Side-chain substitutions in a minibinder against the acetyltransferase YpeA

A phenylalanine, set on a helix just after a run of acidic residues, marked the site studied on the acetyltransferase YpeA from Bacillota. The site also took in neighbouring strands and a loop bearing consecutive prolines. Variants of an 89-residue minibinder were compared on this surface, each made from the current lead and judged against it. All structures were predicted, and every statement about binding rests on computed assessment of their interfaces rather than on measurement.

Target sequence: MKIRKATTKDISGIIDLYTILFSDMAKLQPGYFKVAKQDDEFIRMIIENEDSDILIAYDTKIIGLALVQKQKTPPYNCLVEHNFAYLMDFVVEPVFRNKGIGKKLIESVKKWALEKDCKYIELNVLSQNDKAIALYKAMDFDEEMKTMRMKL

Starting binder sequence: MTLRSVKFAARELLAAISYAGRDWQNRFFKQALFLAHQLIKKLKKEGDVELLRRFASEVKSLSPEAKEFLEAFAKSRGVDFKFEEYEEN

Folding the sequences together gives this model.
């Protein structure tokens, strides 16, 4: 198993992983997410952009991904200016979970972020995703903000 | 960069502003701003005025405030972009 940056030749395998990711999100929050296929143009734009990458875990096929972007806090008066890495999407194929692949992908995100001179790594995670939250906490992520909803 | 890229980035930006407003913490807002700013950066580097005009046309329904925000966002990342250079009067 090795981790590398995706190329456009990997798009088909990345779409397959996104279908799993969206299915997982739909199971956790069915009122807000549904099964879908990711747009290949989105994937291509991310791969071809110098400030983003998709890191893939490969073992005879693509079995995990982490989509990372170099972001900057927007120019609002109330915000301190920072460059940061945004871990936008993160998924490991189910049969390969609990084998340390997720940890290795996050370690690669840290290396990527450091190489891009990012001050921190930020992500969003669904509140019901107990397993991902546990992994992130074990990797020294802290909860900084919560999204709240009131059903009417 | 292609017309597909321009149309995709424009649609993402319009949808994100409609859904999230100016909530920069929202992932769809982050995604759309990233794509739009990077598209503009690449098109300006390549000198592709036609596609820049097409992008401005595709998002012409943005409020003046949203356009000013995108200009400021791009400028803070080193990209000097003004909608008025690419829009009809």
């Amino acid at each position: 198993m090795k981790i590398r940056k995706a190329t456009t030749k990997d798009i088909s395998g990345i779409i397959d992983l996104y279908t799993i990711l969206f299915s997982d999100m739909a199971k956790l929050q069915p009122g807000y997410f549904k099964v879908a296929k990711q747009d290949d143009e989105f994937i291509r734009m991310i791969i071809e952009n110098e400030d983003s990458d998709i890191l893939i875990a490969y073992d005879t096929k693509i079995i995990g991904l982490a989509l990372v972007q170099k972001q900057k806090t927007p120019p609002y008066n109330c915000l301190v200016e920072h460059n940061f890495a945004y871990l936008m999407d993160f998924v490991v194929e189910p049969v390969f979970r609990n084998k340390g692949i997720g940890k290795k992908l996050i370690e690669s995100v840290k290396k990527w972020a450091l190489e891009k001179d990012c001050k921190y790594i930020e992500l969003n995670v669904l509140s019901q995703n107990d397993k991902a939250i546990a992994l992130y906490k074990a990797m020294d992520f802290d909860e900084e903000m919560k999204t709240m909803r009131m059903k009417l | 960069m292609t017309l597909r890229s321009v149309k995709f980035a424009a649609r993402e930006l319009l949808a994100a502003i409609s859904y999230a407003g100016r909530d920069w913490q929202n992932r769809f807002f982050k995604q759309a701003l990233f794509l739009a700013h990077q598209l503009i950066k690449k098109l300006k580097k390549e000198g592709d005025v036609e596609l820049l005009r097409r992008f401005a046309s595709e998002v012409k329904s943005l409020s003046p405030e949203a356009k000013e925000f995108l200009e400021a966002f791009a400028k803070s990342r080193g990209v000097d972009f003004k909608f008025e250079e690419y829009e009809e009067n």

1. The first step put alanine in place of the binder's Ser5 and glutamate in place of its Lys30. Ser5 had hydrogen-bonded to target Glu41 and touched Met45, while Lys30 had lain against target Phe84 and Tyr86 and formed a salt bridge with Glu122. Predicted binding was greatly reduced, and the starting design remained the lead. The variant could not be placed reliably on the target. Repulsion between the new glutamate and Glu122 was a plausible cause, although the two substitutions were not separated.

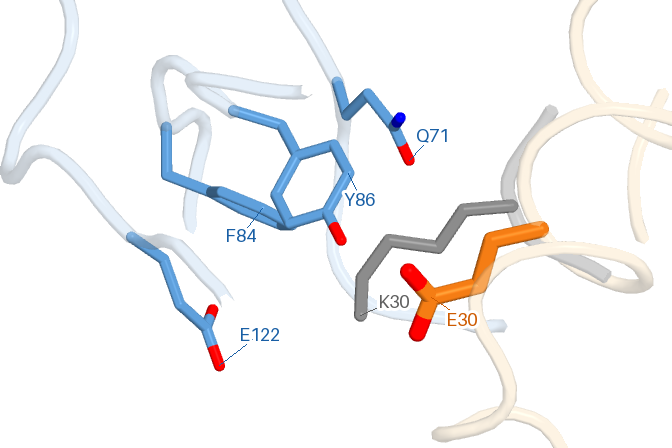
Glutamate (orange) in place of binder Lys30 (gray), with target Gln71, Phe84, Tyr86 and Glu122 in blue. The close-ups each come from a single predicted structure, whose polar contacts are dashed; the text follows the consensus of the predictions, so the two can differ.

2. Leucine in place of Gln38 was combined with tyrosine in place of Phe73. On the binder's second helix, Gln38 had touched target Asn49 and hydrogen-bonded to Asp51; on the fourth, Phe73 had only grazed target Lys72, Pro74 and Pro75. The modelled interface improved, and both substitutions were carried forward. Leu38 stayed against Asn49, while Tyr73 rested on the prolines and hydrogen-bonded to target Gln71. Elsewhere, binder Met1 reached target Met45 and binder His37 bonded to Asp51, although Lys30 left target Phe84. Tyrosine may have suited the loop by offering both a ring and a hydroxyl, but neither substitution could be credited alone.

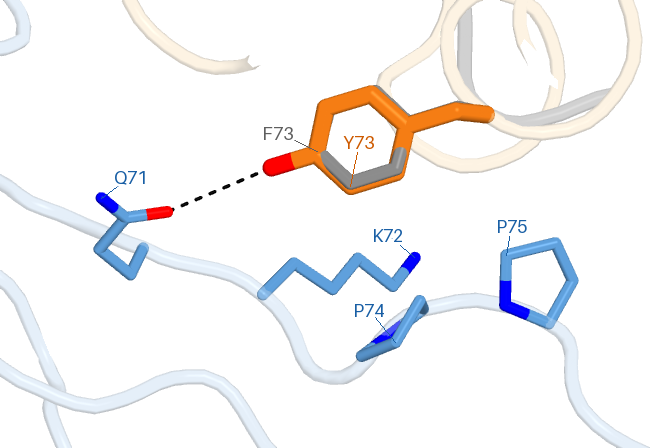
Tyrosine in place of binder Phe73, beside target Gln71, Lys72, Pro74 and Pro75.

3. Aspartate was tried in place of Arg22, a binder loop residue joined to target Tyr76 by a backbone hydrogen bond. Predicted affinity fell, so arginine was kept. Asp22 made only marginal contact with Tyr76. Binder Ala72 gained contact with target Pro75, but other contacts lapsed, including that of binder Phe34 with target Gln71. Since the lost bond to Tyr76 involved the backbone, the side chain may have mattered through its influence on the loop's position.

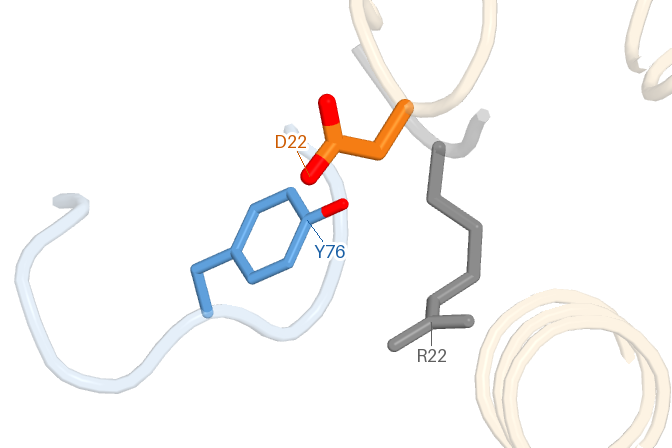
Aspartate in place of binder Arg22, shown with target Tyr76.

4. Asparagine was introduced in place of Arg77, which had reached from the fourth helix to touch target Gln71 and Lys72 and hydrogen-bond to the backbone of Lys70. Computed binding went up, and this variant became the current lead. Asn77 touched only Lys72, and the bond from binder His37 to target Asp51 disappeared. The contacts alone did not explain the gain, though removing a positive charge from beside the target's lysines may have helped.

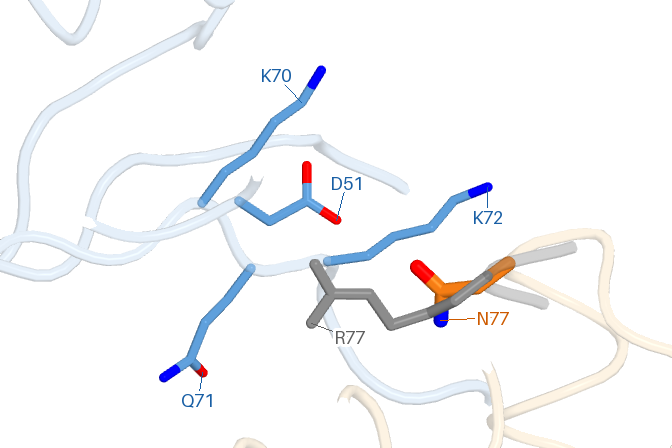
Asparagine in place of binder Arg77, with target Asp51, Lys70, Gln71 and Lys72.

5. The next substitution was aspartate in place of Phe8, whose ring on the first helix had lain against target Asp39, Glu41 and Phe42, the helical phenylalanine of the site. Predicted affinity fell sharply, and the variant was set aside. No dependable binding arrangement emerged. The likely reason was that a broad aromatic surface had been exchanged for a small negative group facing an already acidic patch.

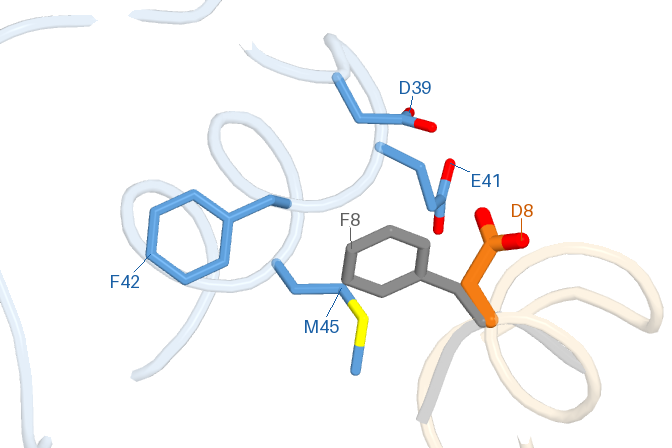
Aspartate in place of binder Phe8, overlaid on the earlier design's pose, with target Asp39, Glu41, Phe42 and Met45.

6. Tyrosine was then put in place of Phe8, opposite the same target residues, Asp39, Glu41 and Phe42. Predicted binding was essentially unchanged, and the current lead kept phenylalanine. Tyr8 reproduced the original contacts. Together with the preceding step, this suggested that the ring was the useful feature and that a hydroxyl was tolerated without evident benefit.

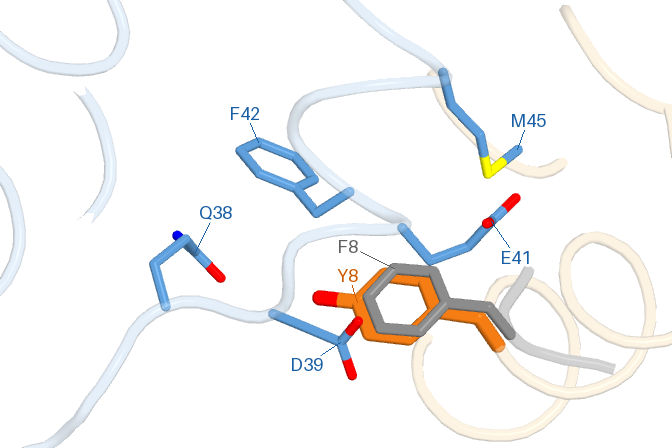
Tyrosine in place of binder Phe8, near target Gln38, Asp39, Glu41, Phe42 and Met45.

7. Serine was examined in place of Tyr73, which in the current lead covered target Pro74 and Pro75 and hydrogen-bonded to the backbone of Lys72. The modelled interface deteriorated, and tyrosine stayed. Ser73 retained only the contact with Pro75, and binder Asn77 also parted from Lys72. Aromatic rings stack well against proline, and serine was probably too short either to supply that surface or to carry its hydroxyl to the target backbone.

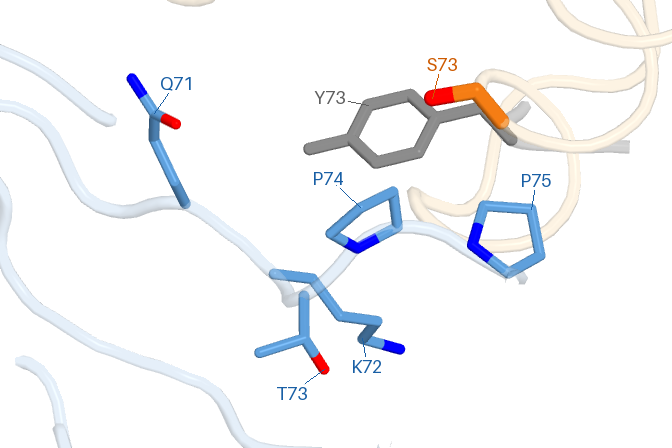
Serine in place of binder Tyr73, alongside the target segment from Gln71 to Pro75.

8. This step put aspartate in place of Ser76, a fourth-helix residue that shared a backbone hydrogen bond with target Lys72. The substitution was predicted to impair binding and was not retained. Asp76 kept the same bond, so the contacts left the result unexplained. Placing an acid near a target lysine had not produced a salt bridge.

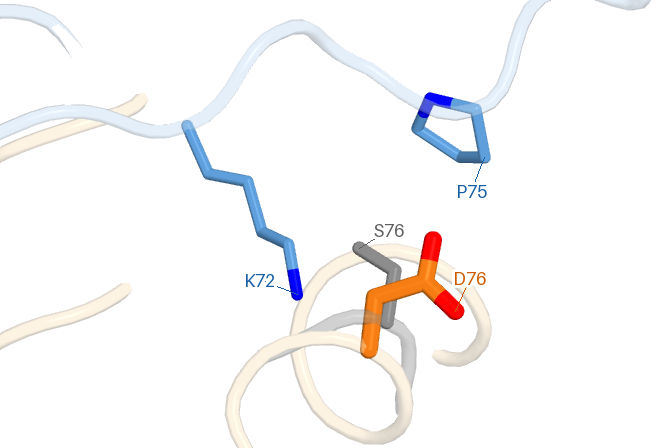
Aspartate in place of binder Ser76, with target Lys72 and Pro75.

9. Asparagine in place of Gln31 shortened a second-helix side chain that had sat against target Phe42 and Met88. Predicted affinity rose, making this variant the current lead. Asn31 preserved those contacts and added a hydrogen bond to target Gln69. Nearby, binder Lys30 settled against target Gln71, while binder Leu35 lost touch with target Met45. Removing one methylene group apparently positioned the amide for bonding without giving up its nonpolar neighbours.

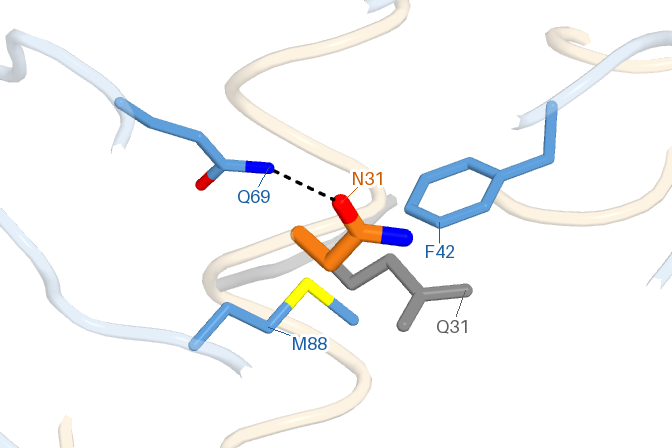
Asparagine in place of binder Gln31, among target Phe42, Gln69 and Met88.

10. Methionine in place of Arg27 was paired with isoleucine in place of Lys30. Arg27 had formed a salt bridge with target Asp89, touched Met88 and hydrogen-bonded to its backbone. Lys30 had paired with target Glu122, lain along Gln71 and Tyr86, and shared a backbone hydrogen bond with Gln71. Computed binding went down steeply, and neither substitution was kept. Met27 merely brushed target Asn124, Ile30 met target Pro74 instead, and binder Asn31 lost its hold on Phe42 and Gln69. The nonpolar replacements presumably left the target's acids without partners, though the share due to Arg27 was not isolated.

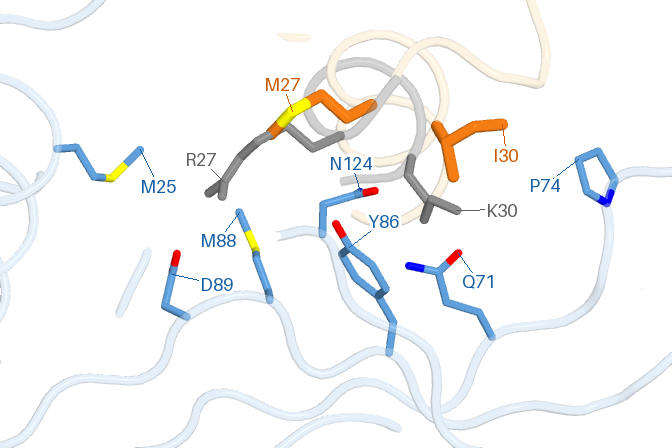
Methionine in place of binder Arg27 and isoleucine in place of Lys30, with target residues including Pro74, Tyr86, Met88, Asp89 and Asn124.

11. Tyrosine was tested in place of Asn31, which had contacted target Phe42 and Met88 and bonded to Gln69. Predicted binding was much reduced, leaving asparagine in the lead. Tyr31 still touched Phe42 and Met88 but made no bond to Gln69. Binder Lys30 no longer lay against target Gln71, and the backbone bond between binder Ser5 and target Glu41 was lost. The ranking of asparagine above both glutamine and tyrosine suggested a confined space suited to a short polar group.

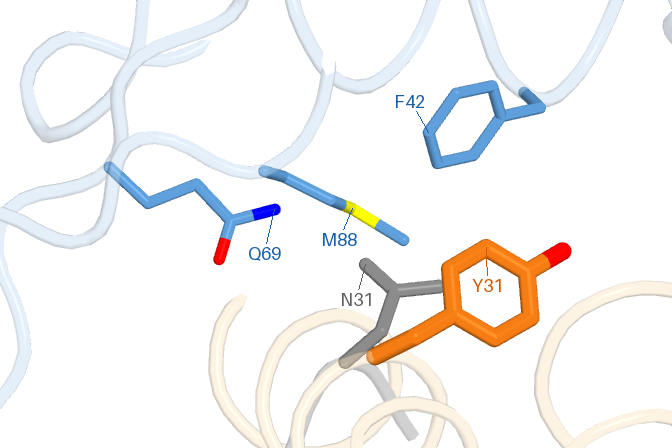
Tyrosine in place of binder Asn31, with target Phe42, Gln69 and Met88.

12. Lysine was put in place of Ile17, a first-helix residue with no persistent contact with the target. Predicted affinity fell, and isoleucine was retained. Lys17 likewise had no regular target partner, but the backbone bond to target Tyr76 shifted from binder Arg22 to Gly21. Binder Lys30 also stopped resting against target Gln71, and binder Ser76 lost its bond to target Lys72. The effect was probably indirect, perhaps because a charged residue disturbed the binder's own packing.

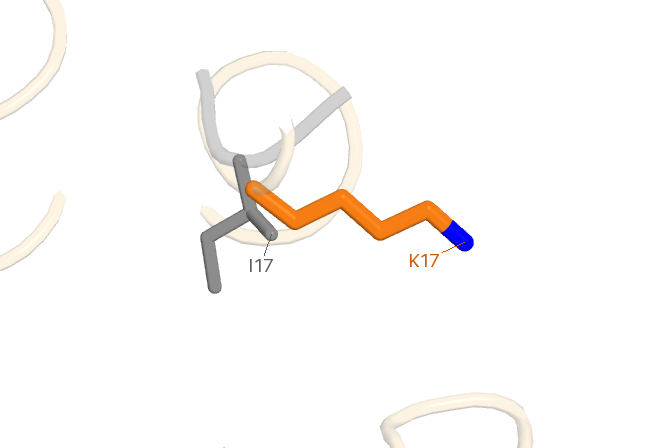
Lysine in place of binder Ile17, with no target residue near enough to be drawn.

13. Lysine was next tried in place of Phe34, whose ring projected from the second helix among target Ile46, Asp51, Ser52, Gln69 and Gln71. The modelled interface deteriorated severely, and the current lead stood. The prediction gave no trustworthy placement for the variant. A narrow, flexible, charged chain probably could not fill the space occupied by the ring, even with Asp51 available as a potential partner.

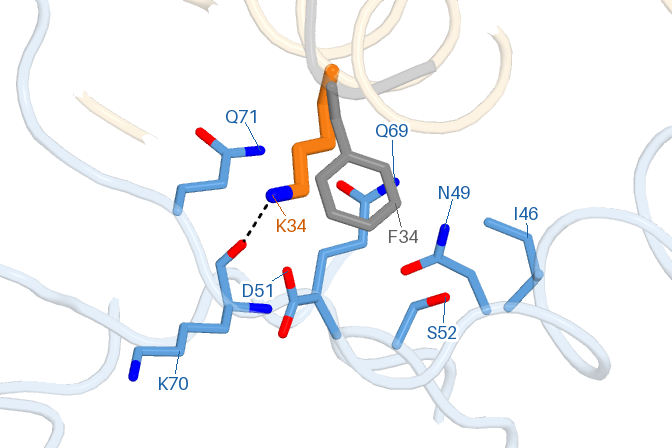
Lysine in place of binder Phe34, with target residues including Ile46, Asp51, Ser52, Gln69 and Gln71.

14. Methionine in place of Lys30 altered, on its own, the residue that had engaged target Gln71, Tyr86 and Glu122. Computed binding went down, and lysine was kept. Met30 touched target Pro74 instead, as isoleucine had. Binder Arg27 lost its bond to the target Met88 backbone and Asn31 its contacts with Phe42 and Gln69, while new bonds formed from binder His37 to target Asp51 and from binder Lys42 to the target Glu48 backbone. Because methionine is of similar length to lysine but uncharged, the result pointed to the salt bridge with Glu122, a reading consistent with the glutamate and isoleucine variants.

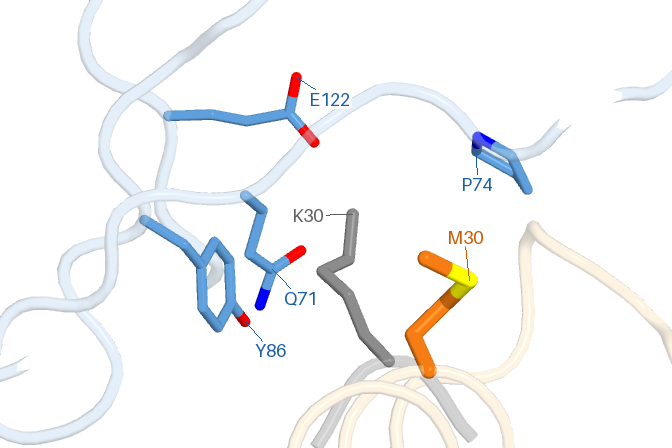
Methionine in place of binder Lys30, near target Gln71, Pro74, Tyr86 and Glu122.

15. Asparagine was introduced in place of both Phe34 and Leu38. The former had occupied the patch formed by target Ile46, Asp51, Ser52, Gln69 and Gln71, and the latter had touched target Asn49. The pair was predicted to impair binding and was not adopted. Asn34 hydrogen-bonded to target Gln69 and the Lys70 backbone and still touched Gln71, but no longer reached Ile46, Asp51 or Ser52. Asn38 added a hydrogen bond to Asn49. The new polar bonds seemingly did not repay the loss of nonpolar surface, although the cost could not be divided between the positions.

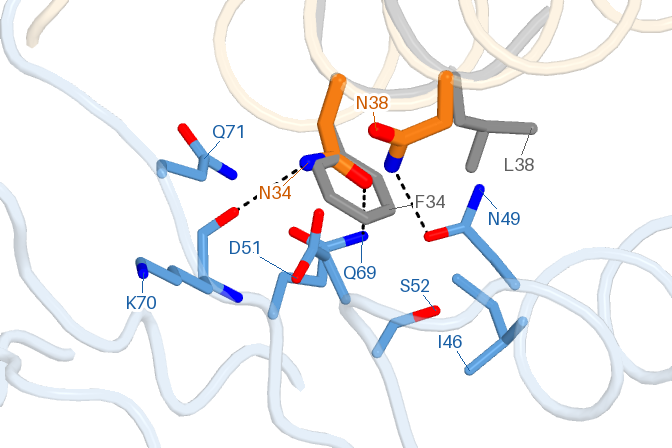
Asparagine in place of binder Phe34 and Leu38, with target residues including Ile46, Asn49, Gln69, Lys70 and Gln71.

The best design overall was the lead established in step 9, which carried Asn31, Leu38, Tyr73 and Asn77. Its predicted binding was greatly improved over that of the starting design, and its interface was modelled with confidence.

Final binder sequence: MTLRSVKFAARELLAAISYAGRDWQNRFFKNALFLAHLLIKKLKKEGDVELLRRFASEVKSLSPEAKEFLEAYAKSNGVDFKFEEYEEN

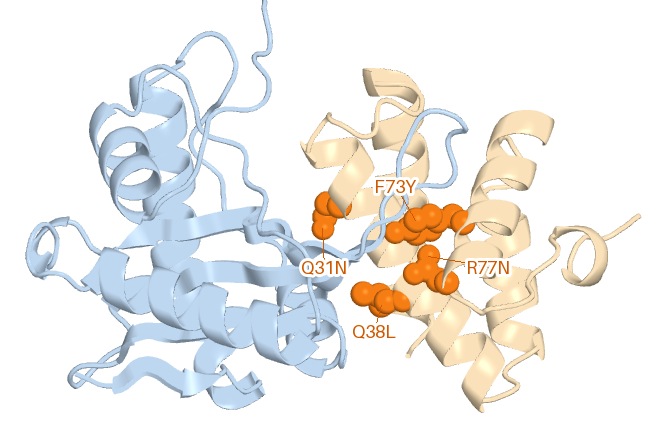
The whole final complex, with the target in pale blue, the binder in pale orange and the side chains that differ from the start as orange spheres.

Taken together, the predictions favored a binder with aromatic side chains at three positions. These were phenylalanine or tyrosine at position 8 against the target's Phe42 patch, phenylalanine at 34 between target Ile46 and Gln69, and tyrosine at 73 over target Pro74 and Pro75. Along the second helix they favored lysine at 30 for target Glu122 and a short amide at 31 for target Gln69. Arginine at 27, facing target Asp89, and leucine at 38 were supported only by paired substitutions. At 77, asparagine was preferred to arginine beside the target's lysines.

The predictions disfavored acidic residues at binder positions 8, 22 and 76, loss of the positive charge at 30, a bulky ring at 31, and small or charged replacements for the aromatic residues. They also favored keeping isoleucine at 17 over lysine, even though that position made no lasting contact with the target.